Molecular recognition of dephospho-CoA kinase by a minibinder

Target, dephospho-CoA kinase from Magnetobacterium: MLIGLTGNFGTGKSTVLGLFRALGAVTVSADEIVHRLLGLDAIKETLVGVAGDILAQDGSIDKRKMAGVVFSDAGVRVRVEGIIHPHVMREIKQLHQRSGGSIVVAEIPLLFEGGFERDVDVTITVTSTPEAINQRLIQKGYSQEEAQRRLAAQMSDSKKVQVSNYVIDNSSTLDVLQRQVEAVFDKLTV

Starting binder, 64 residues: QIYPPNRPVMYVLLKDLDDEGFREAQEARRRYLEEMRERLTPEELEELDRYFDVVFNAAEADRR

The predicted pose of the binder on its target:
């Protein structure tokens, strides 16, 4: 079973992912796959062919150069995303196939906004109250101003909650969170 | 087809940019939308703006 896990910044998606992993789920991050793919020589060569001068002197992708082209040229944008997205999905699906009957949890930013829900069996949204998110950001060393700015930049998660197969609420203690993760995991292993 | 629904590269790039790089990306977006003002209907332009808002807002929230 392939699960898509999403949620807004500060809701504790990584904590939930860790709890699923501790229960025996295989876990993967779509962002980590993208970072790894962008480091591969074959992928960089293909991207240069599409986007042009996007490399730094050390041969890594220059993120400013690439962002500049991607946001100013629709043809490049479409082709770059069209190269990377299938690789990300192939790697997640191959991991799922190699996992036998194990549950695979993929952390996917923009899961619903990007239409990724069509590619997974089950969707889970992690949510928290604005107060809980603010408290976590302050504890991590964000200023109050920075914490408020990041909260204001996020979309409401009410629609994600409405359309998800499961919702995990991280507004209380870790013990309460863990029990929710265990309950969802038990339902998915039957 | 100028709006691919899946945006893993745009999101990762924006998330990894420093503040100056992120502002440059916002300016590139703004200029592109202004150029497209002459090419798109108001409805199409609004859809393109929302398409960018989704990835920019998510990445801004997740930036280090």

The site was largely helical, with nonpolar patches around target Phe71 and around Val34, Pro109 and Leu110, interspersed with charged residues such as Asp31, Lys63, Arg64, Arg77 and Glu81. The binder's first helix touched both patches, its second lay along target Arg64 and Phe71, and its third reached from Phe71 to Ala153 and Gln154. Nothing was measured: all structures and effects on binding were predicted by a model. Each variant was made from, and compared with, the best design so far, called the parent.

1. The mutation was N57P, and the predicted hold on the target became far looser. In the binder's third helix, Asn57 had rested against target Ala153. Proline only grazed that residue, and binder Val55 lost contact with target Leu110. Proline lacks the amide hydrogen needed for helical hydrogen bonding, so it probably distorted this stretch.

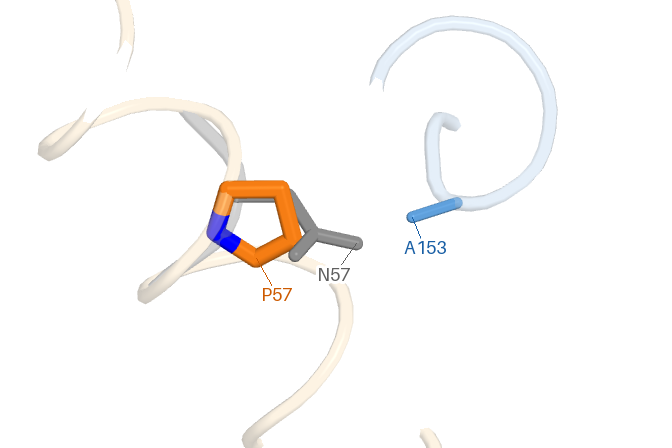
N57P beside target Ala153, with the old binder overlaid on the new pose, the old side chain gray, the new one orange and target residues blue. Only one of the repeated predictions is pictured each time, with dashes for its possible hydrogen bonds; some don't hold up in repeat predictions, and the text doesn't count them.

2. The L17Y variant fell far short of the parent in predicted binding. Leu17, in the loop after the binder's first helix, had lain against target Lys63 and Arg64. Tyrosine hydrogen-bonded to the Lys63 backbone and reached Ala67, but left Arg64. Leucine may have fitted the aliphatic stems of these basic residues better than a rigid ring did.

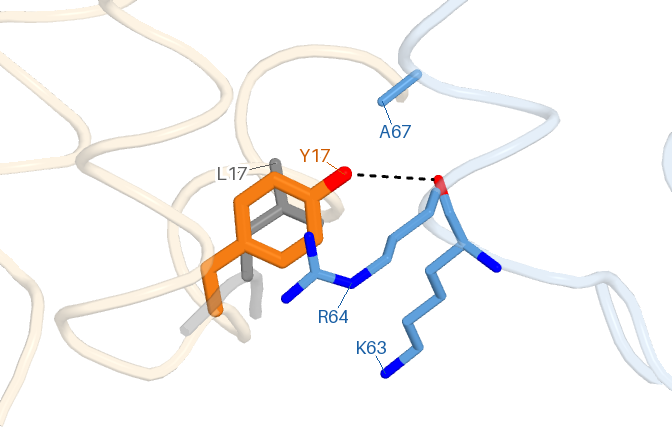
L17Y with target Lys63, Arg64 and Ala67.

3. E24K moved predicted binding in neither direction, and the parent was retained. The mutation, in the binder's second helix, replaced a salt bridge to target Arg64 with neighboring positive charges, and binder Asn6 lost its hydrogen bond to target His85. Tolerance of this reversal suggested that the bridge contributed little, as is common where water screens charges.

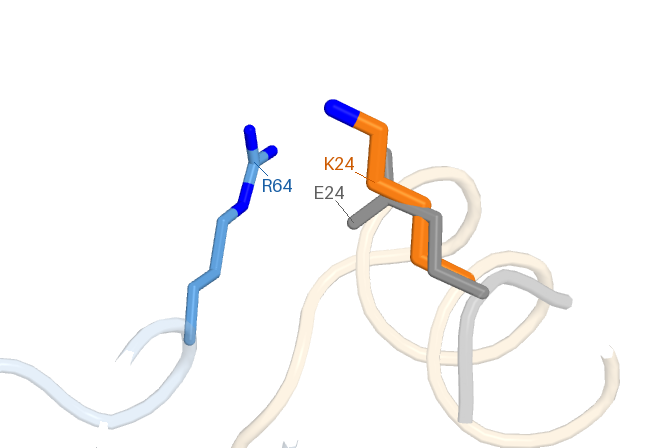
E24K beside target Arg64.

4. The P8L variant gained predicted affinity and became the parent. At the start of the binder's first helix, Pro8 had touched target His85. Leucine instead reached Val34, Val88, Pro109 and Phe116, while its backbone hydrogen-bonded to target Glu81. The gain plausibly came from filling a hydrophobic pocket and supplying an amide hydrogen that proline lacked.

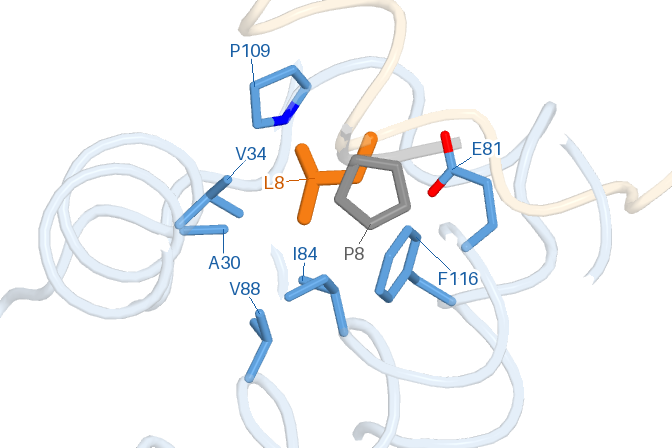
P8L among target Val34, Glu81, Val88, Pro109 and Phe116.

5. As a result of E24Y+F56Y+R63D, predicted affinity was lost. Binder Tyr24 gave up the salt bridge to target Arg64, while Tyr56 preserved the third helix's contact with target Phe71. In the binder's tail, Asp63 lost the backbone hydrogen bond that Arg63 had made to target Arg150. Since the bridge had been dispensable in variant 3, its loss alone was an unlikely explanation, but no mutation could be singled out.

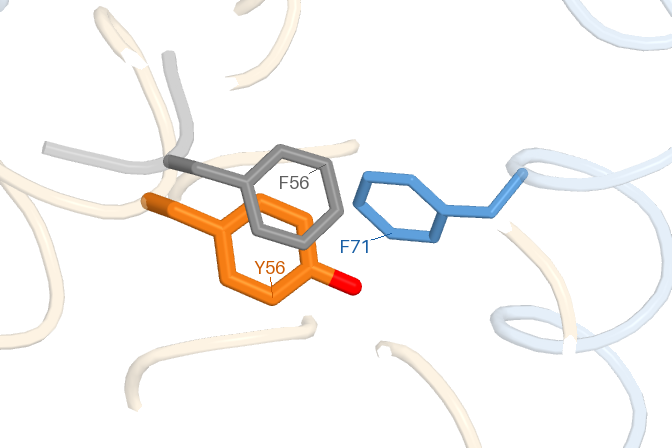
F56Y beside target Phe71.

6. The R29A+N57R+E60R mutant looked like an improvement in the model and was carried forward. Binder Ala29 settled against target Phe71, which arginine had only brushed. On the third helix, Arg57 hydrogen-bonded to the backbone of target Ala153 and Gln154 and lay against Met155, while Arg60 met target Ala153. Binder Asp62 also gained contact with target Phe9. Arginine's reach and hydrogen-bond donors probably suited this backbone, although the mutations' separate contributions remained unknown.

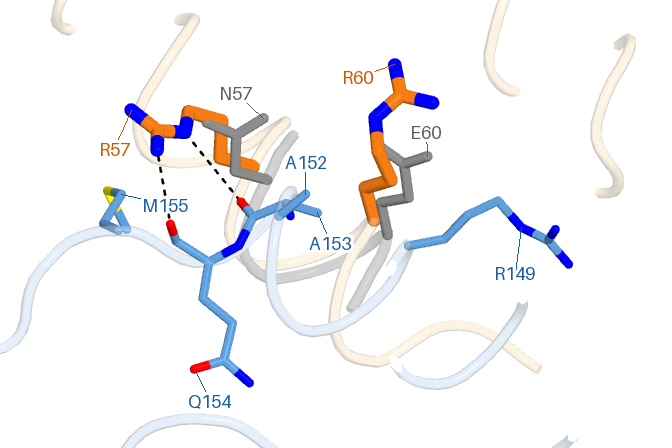
N57R+E60R with target Arg149, Ala153, Gln154 and Met155.

7. With R7Q+M10D+A25T, the modelled hold on the target loosened. Binder residue 7 exchanged a hydrogen bond to the backbone of target Glu113 for contact with Glu81, and Thr25 added contact with target Ala67. In the first helix, Asp10 lost methionine's contact with target Val70 and its backbone hydrogen bond to Glu81. A carboxylate near both a nonpolar patch and another acid was a plausible, though unisolated, liability.

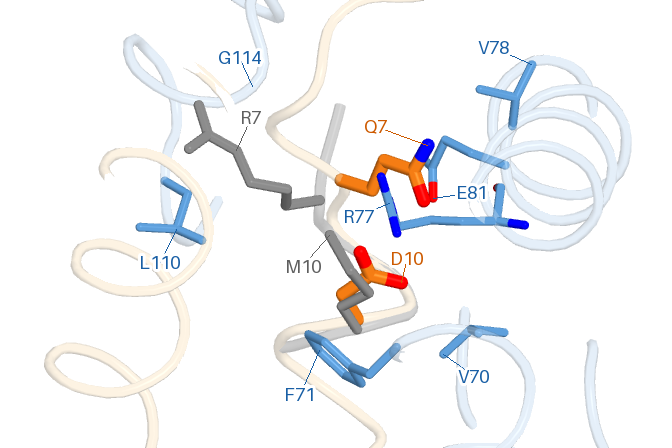
R7Q+M10D with target Val70, Phe71, Arg77 and Glu81.

8. The L13P+A29G+V54I variant greatly underperformed the parent in computed binding. Binder Pro13 kept contact with target Lys63 but lost Met66 and Ala67, and Gly29 scarcely reached target Phe71. Binder Ile54 had the same partners as valine, Glu113 and Met155. The whole binder shifted, and its Asn6 left target His85 and Phe116. Proline and glycine both disfavor helices, so they may have cost structure as well as packing.

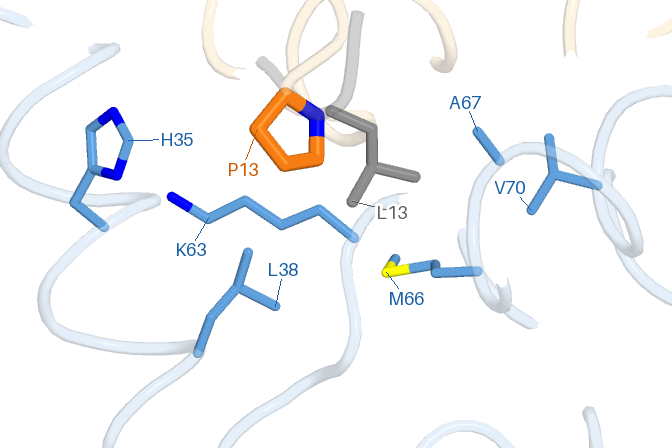
L13P with target Lys63, Met66 and Ala67.

9. L8F+E20F+V55F pushed predicted binding sharply downward. Binder Phe8 stayed in the hydrophobic pocket and reached target Ala30, His85 and Ile108, but lost Val34 and the backbone hydrogen bond to Glu81. In the second helix, Phe20 forfeited a salt bridge to target Arg64, while Phe55 in the third still met target Leu110. Hydrogen bonds from binder Asn6 to target His85 and from binder Arg57 to target Gln154 also disappeared, suggesting that the rings were accommodated at the expense of polar contacts.

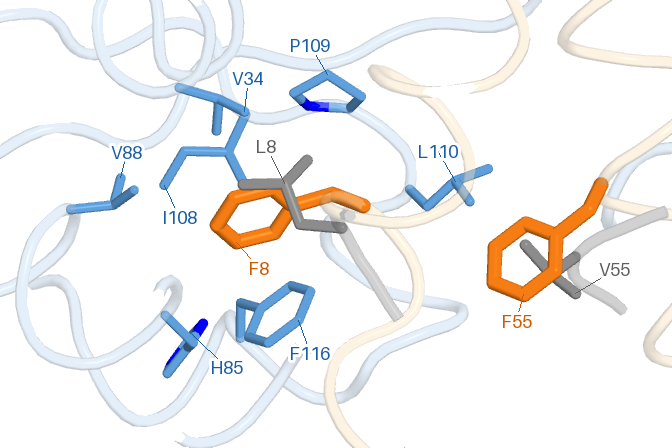
L8F+V55F among target Val34, His85, Val88, Ile108, Leu110 and Phe116.

10. The P4F+N6P+Y32N variant gained affinity in the model and became the parent. In the binder's opening loop, Phe4 made no lasting contact, but Pro5 took over the packing against target Arg77, Val78 and Glu81. Binder Pro6 still touched target His85, without asparagine's hydrogen bond. In the second helix, Tyr32 had simply leaned on target Ser72, whereas Asn32 hydrogen-bonded to that residue's backbone and to Arg77. These bonds, a stiffer loop or both could have explained the gain.

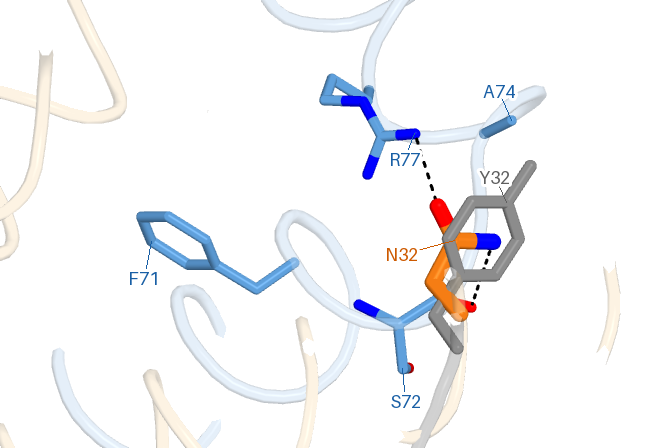
Y32N with target Phe71, Ser72, Ala74 and Arg77.

11. With A28S, predicted affinity was neither gained nor lost, and the parent stood. Serine in the binder's second helix touched target Phe71 and Ser72 just as alanine had. Either small side chain seemed to fit, and the hydroxyl found no hydrogen-bond partner on the target.

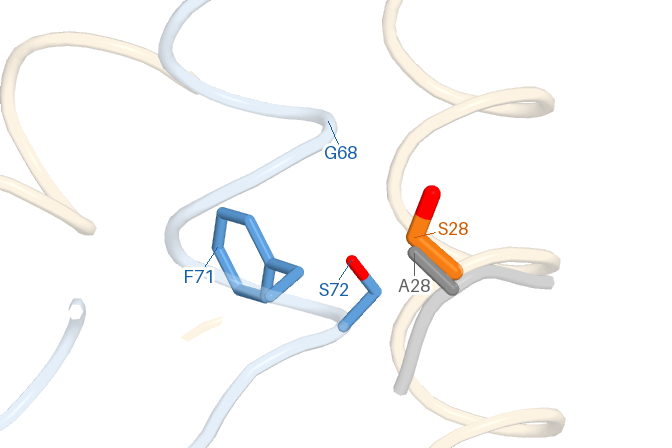
A28S with target Gly68, Phe71 and Ser72.

12. The F52Y+D62A+R64P mutant looked like a step backward in predicted binding. Tyr52, in the binder's third helix, added hydrogen bonds to target Arg77 and the Phe71 backbone, but binder Asn32 lost its own bond to Arg77. Binder Ala62 largely withdrew from target Phe9, and Ala58 left target Leu110. The backbone of the binder's last residue, now proline, switched from target Tyr142 to Arg150. The new hydrogen bonds may partly have displaced existing ones.

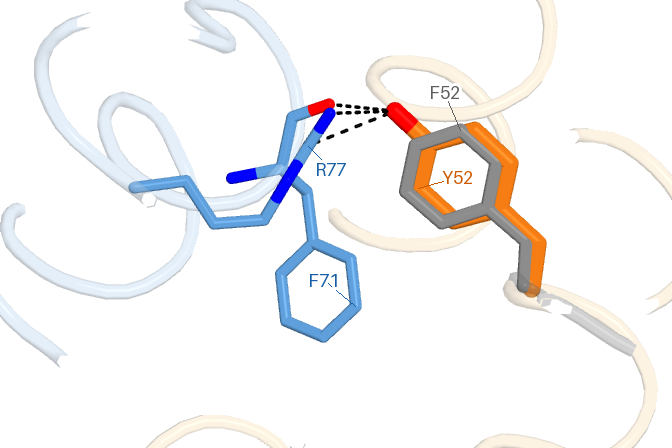
F52Y with target Phe71 and Arg77.

13. The mutations were L13F+L14Y+V55I, and the predicted hold became much looser. Binder Phe13 reached target Leu38 and Ile61 but lost Ala67, while Tyr14 remained against target Phe71. Binder Ile55 moved from target Leu110 to Phe71, and binder Ala58 also left Leu110. Larger side chains on the first helix may have disturbed the seating of the third, though Ile55 could also have done so.

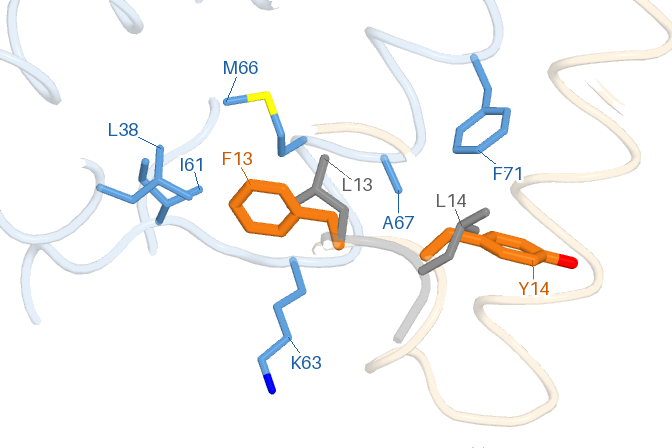
L13F+L14Y with target Leu38, Ile61, Lys63, Met66, Ala67 and Phe71.

14. The D16Y+V55W+R57W variant was predicted to bind far less well than the parent. In the binder's first helix, Tyr16 still touched target His35 and Lys63, but without aspartate's hydrogen bond to the former or salt bridge to the latter. Binder Trp57 abandoned target Ala153, Gln154 and Met155 for Arg150, while Trp55 stayed on target Leu110. Binder Pro5 and Phe52 also lost packing. Aromatic bulk appeared to be a poor substitute for matched polar groups.

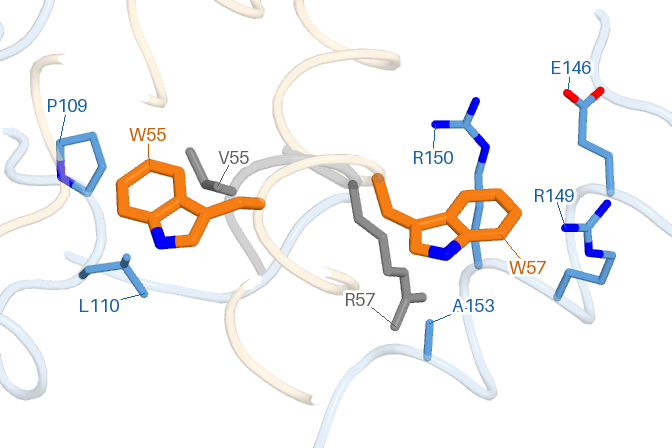
V55W+R57W with target Leu110, Arg150 and Ala153, the old binder overlaid on the new pose.

15. L13Y+L14F+E24H drove computed binding steeply downward. Binder Tyr13 traded target Met66 and Ala67 for Leu38 and Ile61, Phe14 met target Ala67 as well as Phe71, and His24 had no stable partner. Binder Val55 and Ala58 left target Leu110, and Arg57 lost its bond to target Ala153. This echoed variant 13 without a mutation at position 55, supporting the inference that rings at positions 13 and 14 unsettled the third helix.

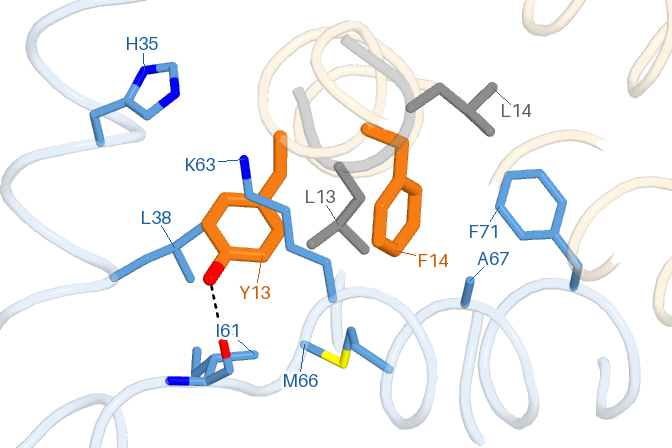
L13Y+L14F with target Leu38, Ile61, Met66, Ala67 and Phe71.

The best design was variant 10, which carried P4F+N6P+P8L+R29A+Y32N+N57R+E60R. It was predicted to bind far better than the starting binder, and its interface was modelled with confidence.

Final sequence: QIYFPPRLVMYVLLKDLDDEGFREAQEAARRNLEEMRERLTPEELEELDRYFDVVFRAARADRR

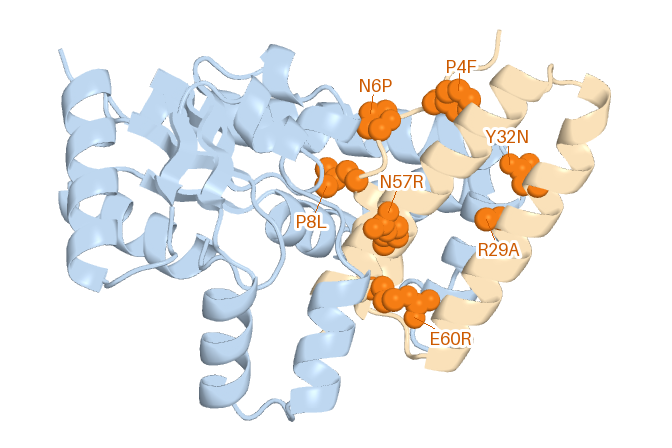
The final complex, with the target pale blue, the binder pale orange and side chains that differ from the start as orange spheres.

The predictions favored a binder with an aliphatic face on its first helix. Leu8, in the pocket of target Val34, Val88, Pro109 and Phe116, was the only gain traced to a single mutation, and Leu17 in the following loop was strongly preferred to tyrosine. Combined mutations supported keeping binder Met10 and Leu14 on target Phe71, Leu13 on target Met66 and Ala67, and a compact Val55 on target Leu110.

Around this core, the favored designs placed small residues at binder positions 28 and 29, Asp16 by target His35 and Lys63, Asn32 by target Ser72 and Arg77, and Arg57 along the backbone of target Ala153 and Gln154. The charge at binder position 24 seemed to matter little. The predictions disfavored variants with proline within a helix, an acid at position 10, or aromatic rings in place of fitted leucines and paired polar residues, even when these brought new contacts.